# Mutating a helical minibinder against a Streptomyces HxlR family regulator

The starting design was an 82-residue minibinder that lay with its second helix against an HxlR family transcriptional regulator from Streptomyces.

Target sequence: MASRRTQDTNVCGVTAAISVIDGKWKTWLLWLLESGPRRPGELRRELPGISEKVLSQALREMVEDGLVHREAHDVLPPKTVYSLTDSGRELSGLLGPLSDWGHRRLDRLAEARTAS

Starting design: GREEEIAQVRRDMALSEEATAVLQAEIDVLDARLAELQAAGDPEDADEIARIYEKLGSKGDDYYGYDMRYHDLKEKLARLLQ

The predicted pose of the binder on its target:
């Protein structure tokens, strides 16, 4: 059903926020970039299992969504460095409590399996 | 002129795409070797593992540079063709 996106008047703020961190890797990228600017090879090293294409696409989307800033030099190959924008840093800070809630849920599920 | 610019953009896109394909193949070889060493768990492999991580970092940086260039050129091509 495409009507809600074309109408745009029914999107809640939580849904809007989740839409920019959708997928497996973007929340990890926000956290990795909290400590400062990173080159993409450094980011790939910290995300086991991610393909180069998936990381590249995630970074492009995060730049497009205003969460990440890409600095690039006009050489070949371009040397790129990624960092959080103010918006990206704000969102990353809001994810900490959400992560804590998620970890407590995982612990509860694991305890239920072993108690049965 | 514009037609010459379009032709150059198309050539540069192709070169960038080839560079990413070559780098991907090299990265795949390094990833496979890393997986073998990590599965073996031998402490004497620590130096080789460190060297592989450094190569993966450098080749990854080059991959992302060419991949970004490809996509930037694709946008430029779209503007030139409109």
């Amino acid at each position: 059903m495409a009507s809600r996106r074309t109408q745009d008047t029914n999107v809640c703020g939580v849904t809007a926020a989740i839409s920019v961190i959708d997928g497996k890797w973007k929340t990890w990228l926000l956290w990795l970039l909290e400590s400062g600017p990173r080159r993409p090879g450094e980011l790939r090293r910290e995300l086991p299992g991610i393909s180069e294409k998936v990381l590249s696409q995630a970074l492009r989307e995060m730049v497009e969504d205003g969460l990440v800033h890409r600095e690039a030099h006009d050489v070949l190959p371009p040397k790129t460095v990624y960092s959080l924008t103010d918006s990206g840093r704000e969102l990353s800070g809001l994810l900490g409590p959400l992560s804590d809630w998620g970890h407590r849920r995982l612990d509860r599920l694991a305890e239920a399996r072993t108690a049965s | 002129g514009r037609e010459e610019e379009i032709a150059q953009v198309r050539r540069d896109m192709a070169l960038s795409e080839e560079a990413t394909a070559v780098l991907q193949a090299e990265i795949d070889v390094l990833d496979a070797r890393l997986a073998e060493l990590q599965a073996a768990g031998d402490p004497e492999d620590a130096d080789e593992i460190a060297r592989i991580y450094e190569k993966l970092g450098s080749k990854g940086d080059d991959y992302y540079g060419y991949d970004m260039r490809y996509h930037d050129l694709k946008e430029k091509l779209a503007r030139l063709l409109q």

Nothing was measured in the laboratory: all structures and changes in binding were computed.

At the center of the interface, binder Tyr64 rested among target Pro40, Glu52, Leu55 and Ser56. Around it, binder Asp31, Asp61, Asp62, Asp67 and Asp72 formed salt bridges with target Arg44, Arg39, Lys79, Arg60 and Arg70, respectively. Binder Tyr66 and Arg69 leaned on a target loop at Pro77 and Leu76. Each new design was built from and compared with the baseline, the best design up to that point.

## Asp62Trp and Met68Val

The first design combined Asp62Trp with Met68Val and ranked worse than the start. Tryptophan spread over target Leu76, Pro77 and Pro78 but gave up the salt bridge to Lys79, while valine kept methionine's contact with target Arg70. Binder Asp61 also lost its hydrogen bond to target Gly41, and binder Tyr66 left Pro77. The bulky indole may have displaced its neighbors, although neither mutation was tested alone.

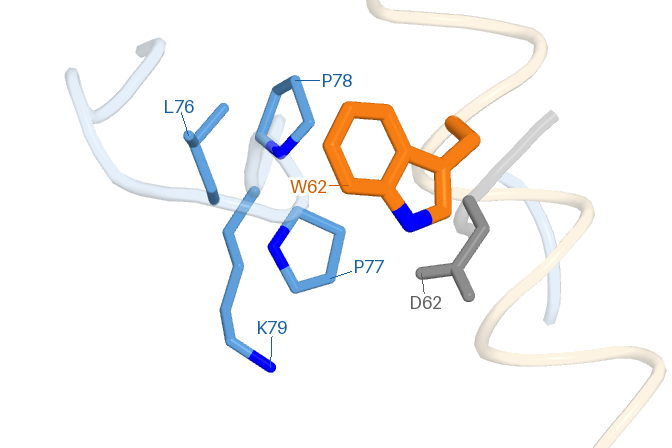
Asp62Trp beside target Leu76, Pro77, Pro78 and Lys79, with the old side chain in gray, the new in orange and target residues in blue. Throughout, dashed lines are the polar contacts of just the one model drawn; a bond that most other predictions lack is treated as absent in the text.

## Gly65Val and His71Trp

With Gly65Val and His71Trp, computed binding fell sharply. Binder Gly65 had grazed target Pro77 and Pro78, and binder His71 had hydrogen-bonded to target Arg60. Either larger side chain could have crowded the interface, but no reliable pose emerged to show this.

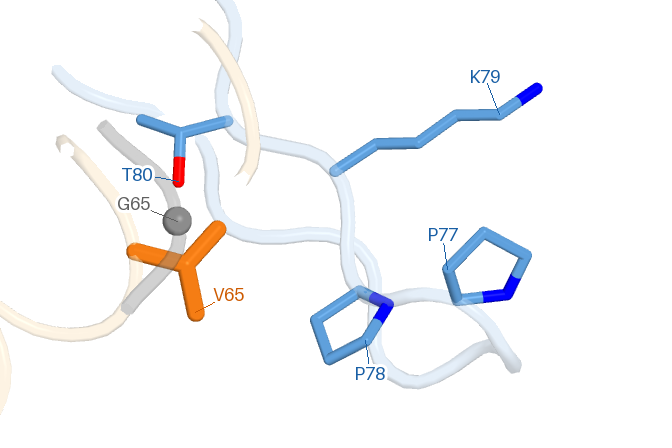
Gly65Val beside the target loop from Pro77 to Thr80.

## Tyr63Glu

Tyr63Glu alone was predicted to weaken binding greatly, and the binder's placement became uncertain. The tyrosine had lain against target Glu52. Glutamate probably both removed packing surface and set one negative charge against another.

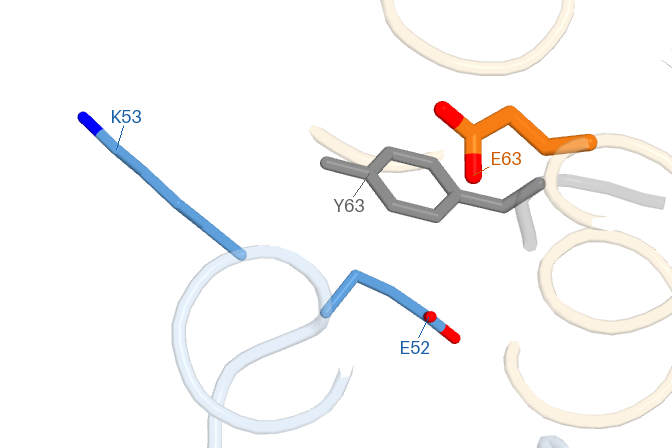
Tyr63Glu with target Glu52 and Lys53.

## Glu44Ala

Glu44Ala left the ranking about the same and was not kept. Neither side chain at this second-helix position made lasting contact with the target.

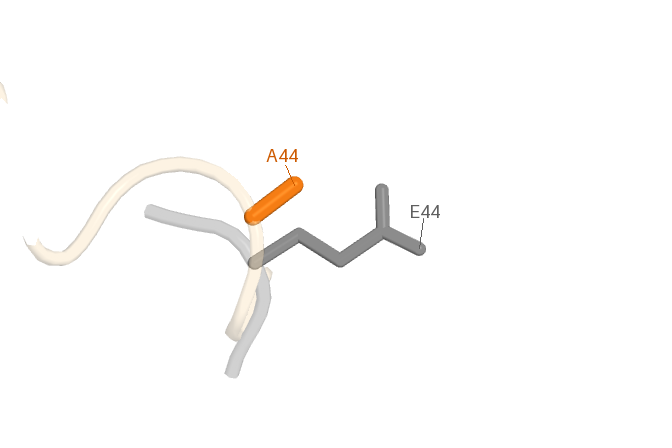
Glu44Ala, with no target residue close enough to draw.

## Gln24Asp and Tyr66Leu

The design carrying Gln24Asp and Tyr66Leu ranked far worse and had no dependable pose. Binder Gln24, on the first helix, had brushed target Glu52, while binder Tyr66 had covered target Pro77. Repulsion between acids and the loss of aromatic packing against proline were both plausible causes.

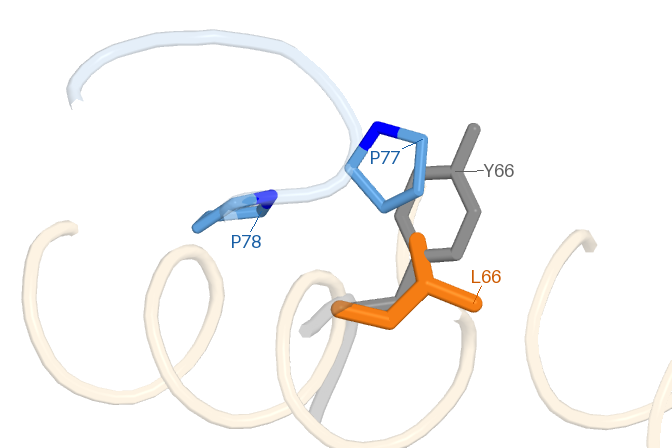
Tyr66Leu laid onto the earlier design's pose, near target Pro77 and Pro78.

## Gln24Asn and Ile27Glu

Pairing Gln24Asn with Ile27Glu sent computed binding far down, leaving the complex poorly defined. Both binder positions had faced target Glu52, with Ile27 packed against it. The new glutamate may have repelled that acid, though the shorter amide at position 24 could also have contributed.

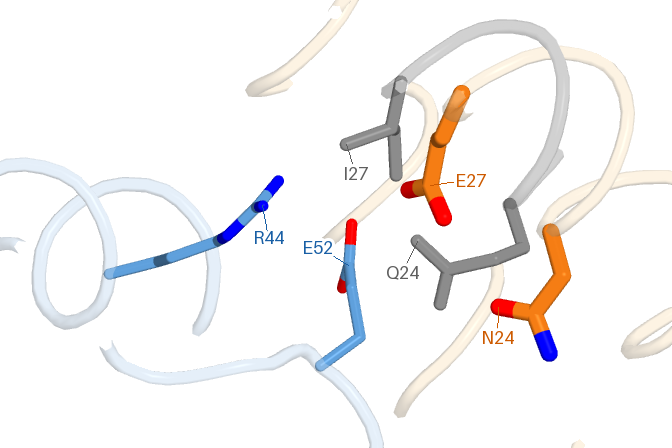
Ile27Glu and Gln24Asn near target Arg44 and Glu52.

## Met68Tyr and His71Ala

Met68Tyr and His71Ala together ranked far below the baseline, and the binder could not be placed reliably. Its methionine had rested on target Arg70 and its histidine on target Arg60. Alanine could not supply histidine's hydrogen bond, and a rigid ring may have fitted less well than flexible methionine.

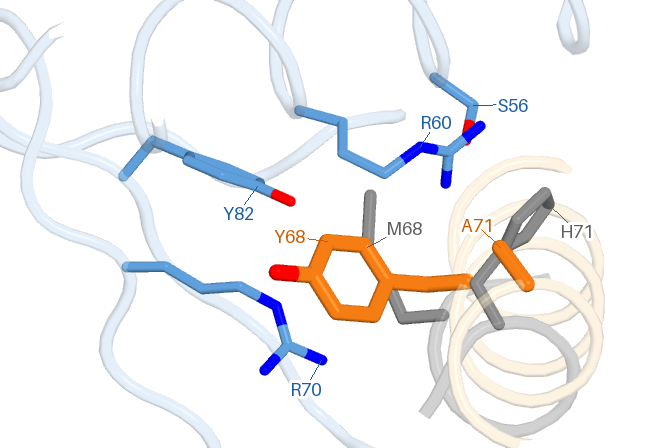
Met68Tyr and His71Ala with target Ser56, Arg60, Arg70 and Tyr82.

## Tyr53Ser and Gly65Val

Tyr53Ser with Gly65Val was predicted to weaken binding severely, and gave no trustworthy pose. Serine was probably too short to replace the tyrosine's packing against target Arg45. Valine again added bulk beside the target's proline-bearing loop, so either mutation could have been responsible.

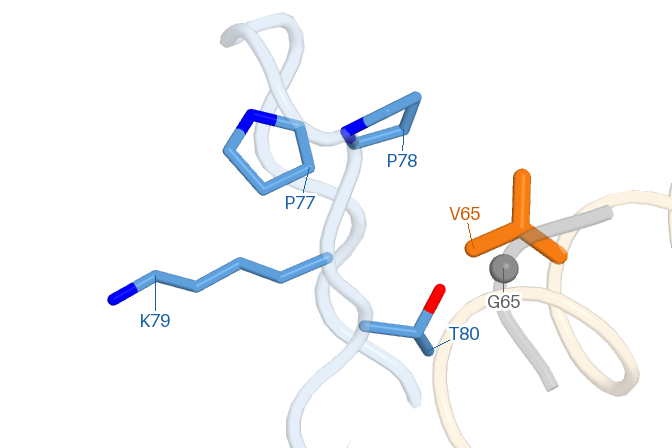
Gly65Val facing target Pro77, Pro78, Lys79 and Thr80.

## Asp61Ala and Gly65Leu

After Asp61Ala and Gly65Leu, computed binding dropped steeply and the pose was unresolved. Binder Asp61 had engaged both target Arg39 and the backbone of target Gly41, polar interactions that a methyl group could not make. Leucine may also have been too large for the glycine's place.

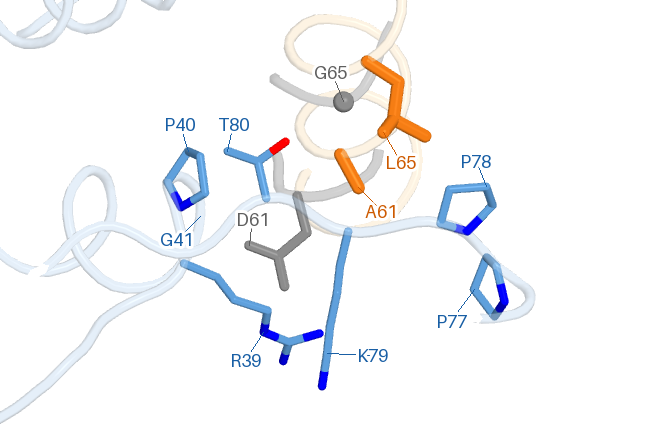
Asp61Ala and Gly65Leu with target Arg39 to Gly41 and Pro77 to Thr80.

## Asp62Val and Tyr64Arg

Combining Asp62Val and Tyr64Arg produced a far worse ranking, with no credible arrangement of the two chains. Valine removed the charge that had paired with target Lys79. Arginine brought a charge where tyrosine had packed against target Pro40 and Leu55, a setting that probably suited it poorly despite nearby Glu52.

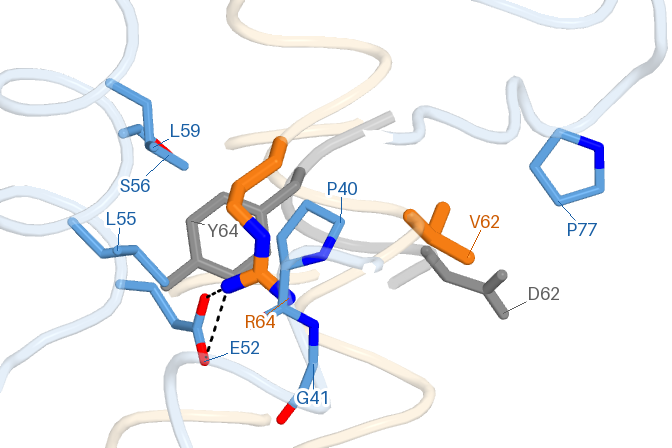
Tyr64Arg and Asp62Val among target residues including Pro40, Glu52, Leu55, Ser56 and Pro77.

## Ile52Thr

Ile52Thr ranked better and became the new baseline. Neither residue at this second-helix position touched the target steadily, and elsewhere binder Tyr64 lost its hydrogen bond to the backbone of target Glu52. The contacts did not explain the gain.

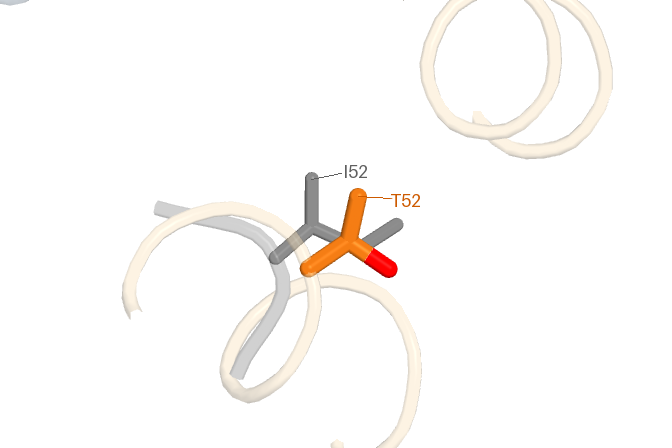
Ile52Thr, with no target residue within drawing range.

## Leu15Glu

Adding Leu15Glu made little difference to computed binding, so the baseline stood. This first-helix position had no persistent target contact before or after it acquired a charge.

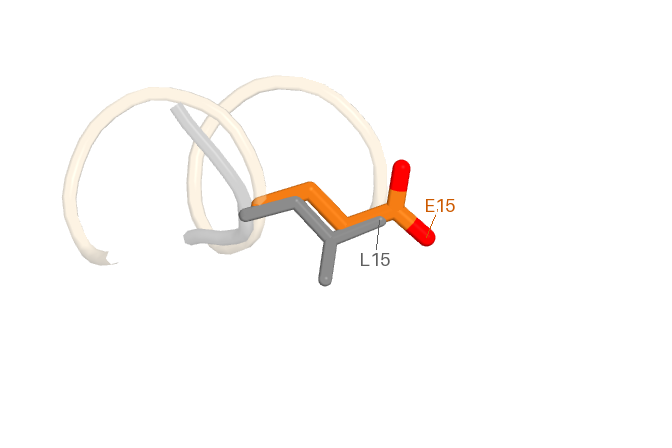
Leu15Glu, with no target residue near enough to show.

## Ser16Ala and Tyr64Val

Ser16Ala and Tyr64Val were predicted to strengthen binding greatly, and both joined Ile52Thr in the baseline. Valine retained the tyrosine's contacts with target Pro40 and Ser56, gave up Glu52 and Leu55, and reached target Tyr82. Binder Tyr63 gained packing against target Lys53, as did binder Asp67 against Ser56. Target Glu52 lost a hydrogen bond from binder Gln24 but no longer lay close to the like charge of binder Asp31.

A compact nonpolar side chain may have let the helix settle more snugly. Position 16 had no steady target contact, but alanine favors helices and could have helped by stabilizing the first one. The two contributions were not separated.

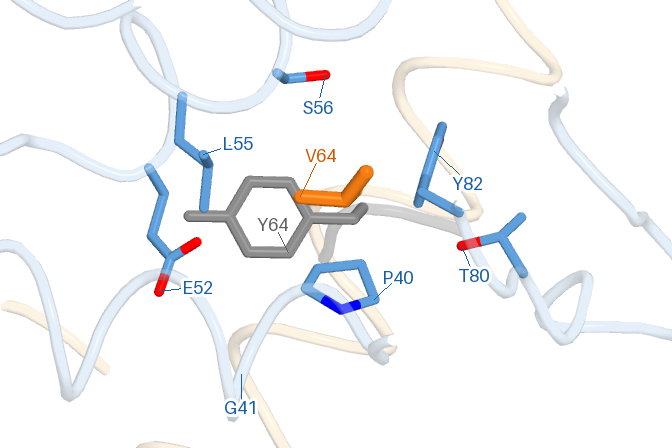
Tyr64Val among target residues including Pro40, Glu52, Leu55, Ser56 and Tyr82.

## Asp61Pro

Asp61Pro ranked far worse than this new baseline. The salt bridge to target Arg39 and the hydrogen bond to target Gly41 disappeared, leaving proline only skimming Pro40, Gly41 and Pro78. Binder Tyr53 left target Arg45, and binder His71 lost its hydrogen bond to target Arg60. A regained bridge from binder Asp62 to target Lys79 did not compensate. The result suggested that the aspartate was an anchor, although proline may also have distorted the helix.

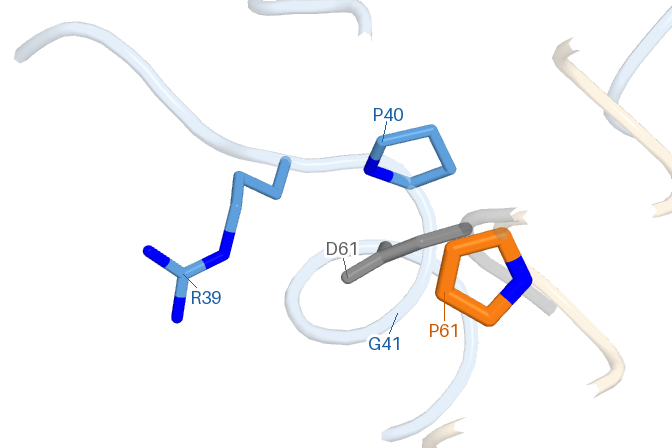
Asp61Pro beside target Arg39, Pro40 and Gly41.

## Tyr53Asn and Gly60Lys

Tyr53Asn and Gly60Lys lowered computed binding by a large margin. Asparagine lost the ring's contact with target Arg45. Lysine, replacing a glycine that had scarcely met the target, pressed against target Arg44 and Glu52. That arginine switched its salt bridge from binder Asp31 to Asp61, and binder Val64 lost contact with target Tyr82. The added contacts apparently came at the expense of the existing fit.

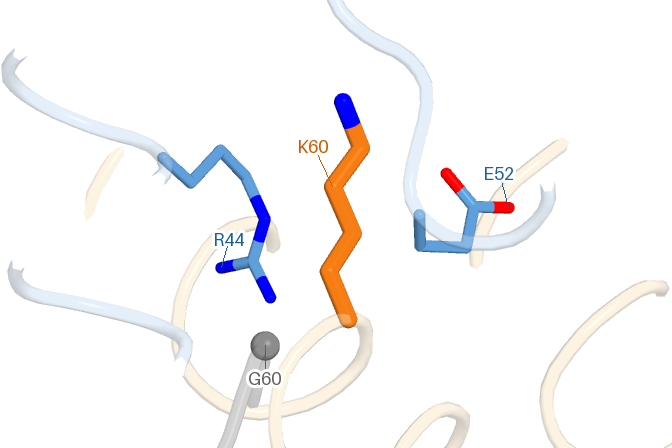
Gly60Lys with target Arg44 and Glu52.

## Asp61Phe and Val64Thr

The design with Asp61Phe and Val64Thr ranked far worse, and its pose was uncertain. Phenylalanine could not reproduce the polar bonds to target Arg39 and Gly41. Threonine kept valine's shape but introduced a hydroxyl where nonpolar packing against target Pro40 and Tyr82 may have been preferable.

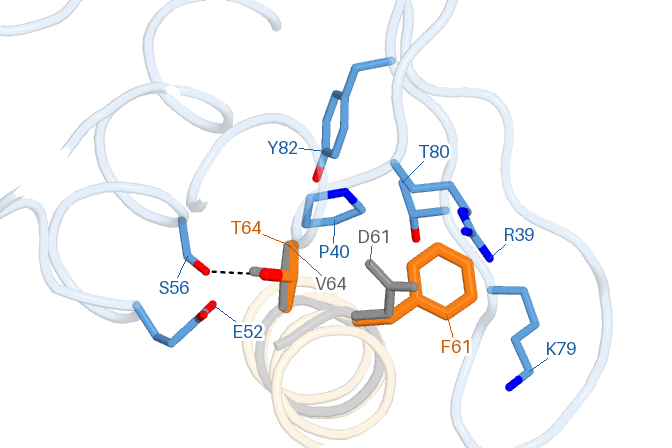
Asp61Phe and Val64Thr with target residues including Arg39, Pro40, Ser56 and Tyr82.

## Asp31Glu

With Asp31Glu, computed binding held roughly steady, and the mutation was not carried forward. The longer acid still reached from the first helix to target Arg44, suggesting that this salt bridge tolerated either length.

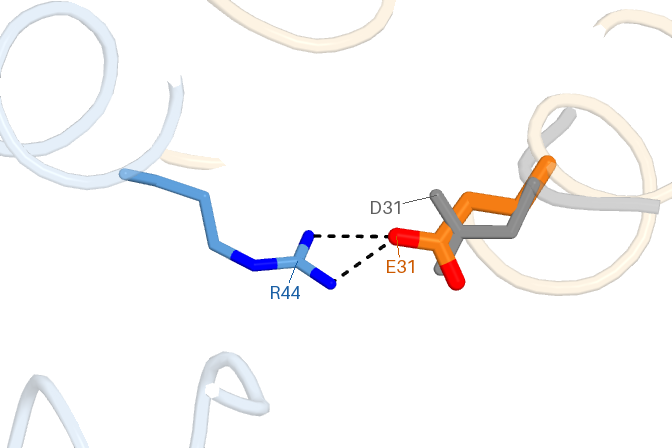
Asp31Glu opposite target Arg44.

## Asp62Ser and Asp72Asn

Asp62Ser and Asp72Asn ranked about level with the baseline, which was retained. Serine preserved the contact with target Pro77, while asparagine reduced the salt bridge with target Arg70 to a glancing touch. Neither negative charge appeared essential.

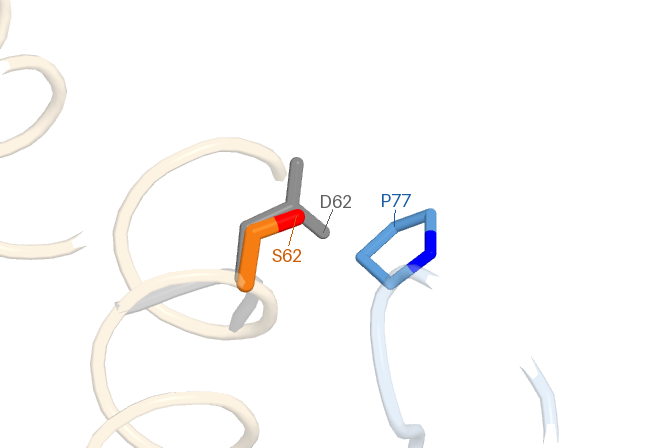
Asp62Ser next to target Pro77.

## Gly65Ser and Tyr66Phe

Gly65Ser with Tyr66Phe was predicted to weaken binding. Serine gained a hydrogen bond to target Thr80, but phenylalanine lost the tyrosine's packing against target Pro77 and Pro78, and binder Arg69 came away from target Leu76 and Pro78. Even a small side chain at position 65 may have pushed the loop away, or the tyrosine hydroxyl may have mattered.

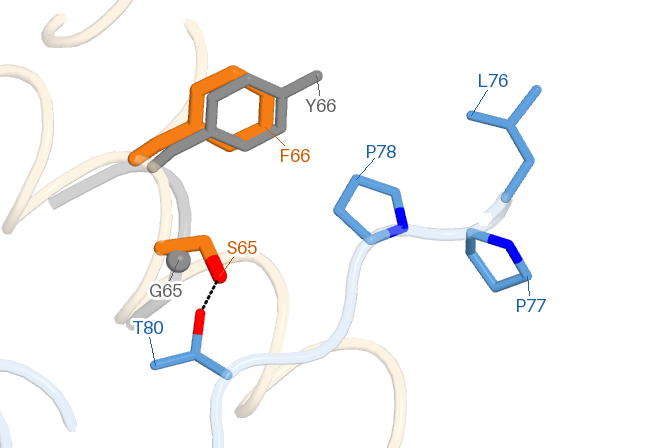
Gly65Ser and Tyr66Phe beside target Leu76, Pro77, Pro78 and Thr80.

## Ile52Thr, Ser16Ala and Tyr64Val together

The best design carried Ile52Thr, Ser16Ala and Tyr64Val. It ranked far better than the start, and its interface was predicted with confidence.

Final design: GREEEIAQVRRDMALAEEATAVLQAEIDVLDARLAELQAAGDPEDADEIARTYEKLGSKGDDYVGYDMRYHDLKEKLARLLQ

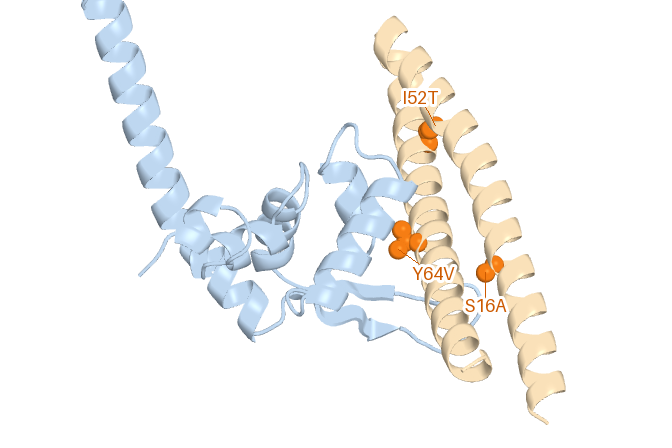
The whole final complex, with the target in pale blue, the binder in pale orange and side chains that differ from the start as orange spheres.

## What this target wants from a binder

The predictions favored an interface carried by binder positions 61 to 71. At its center, they preferred a compact nonpolar valine at 64 against target Pro40, Ser56 and Tyr82, although that gain came together with Ser16Ala. They also favored aspartate at 61, serving target Arg39 and Gly41, and tyrosine at 63, lying along target Glu52 and Lys53. Single mutations supported both choices, as well as threonine at 52, whose benefit remained unexplained.

Evidence elsewhere came from paired mutations and was less direct. Along the target loop from Leu76 to Pro78, the favored binder kept glycine at 65, tyrosine at 66 and flexible methionine at 68. It also kept the rings of Tyr53 and His71 against target Arg45 and Arg60. Binder Asp67 and Arg69 made contacts but were never varied.

The predictions tolerated either acid at binder position 31 and the loss of charge at 62 and 72. They disfavored designs that replaced Asp61, enlarged Gly60 or Gly65, put arginine or threonine at 64, or placed acids at 24, 27 or 63. Although the site was rich in arginine, negative charge appeared to suit it only at particular positions, and to be best kept away from target Glu52.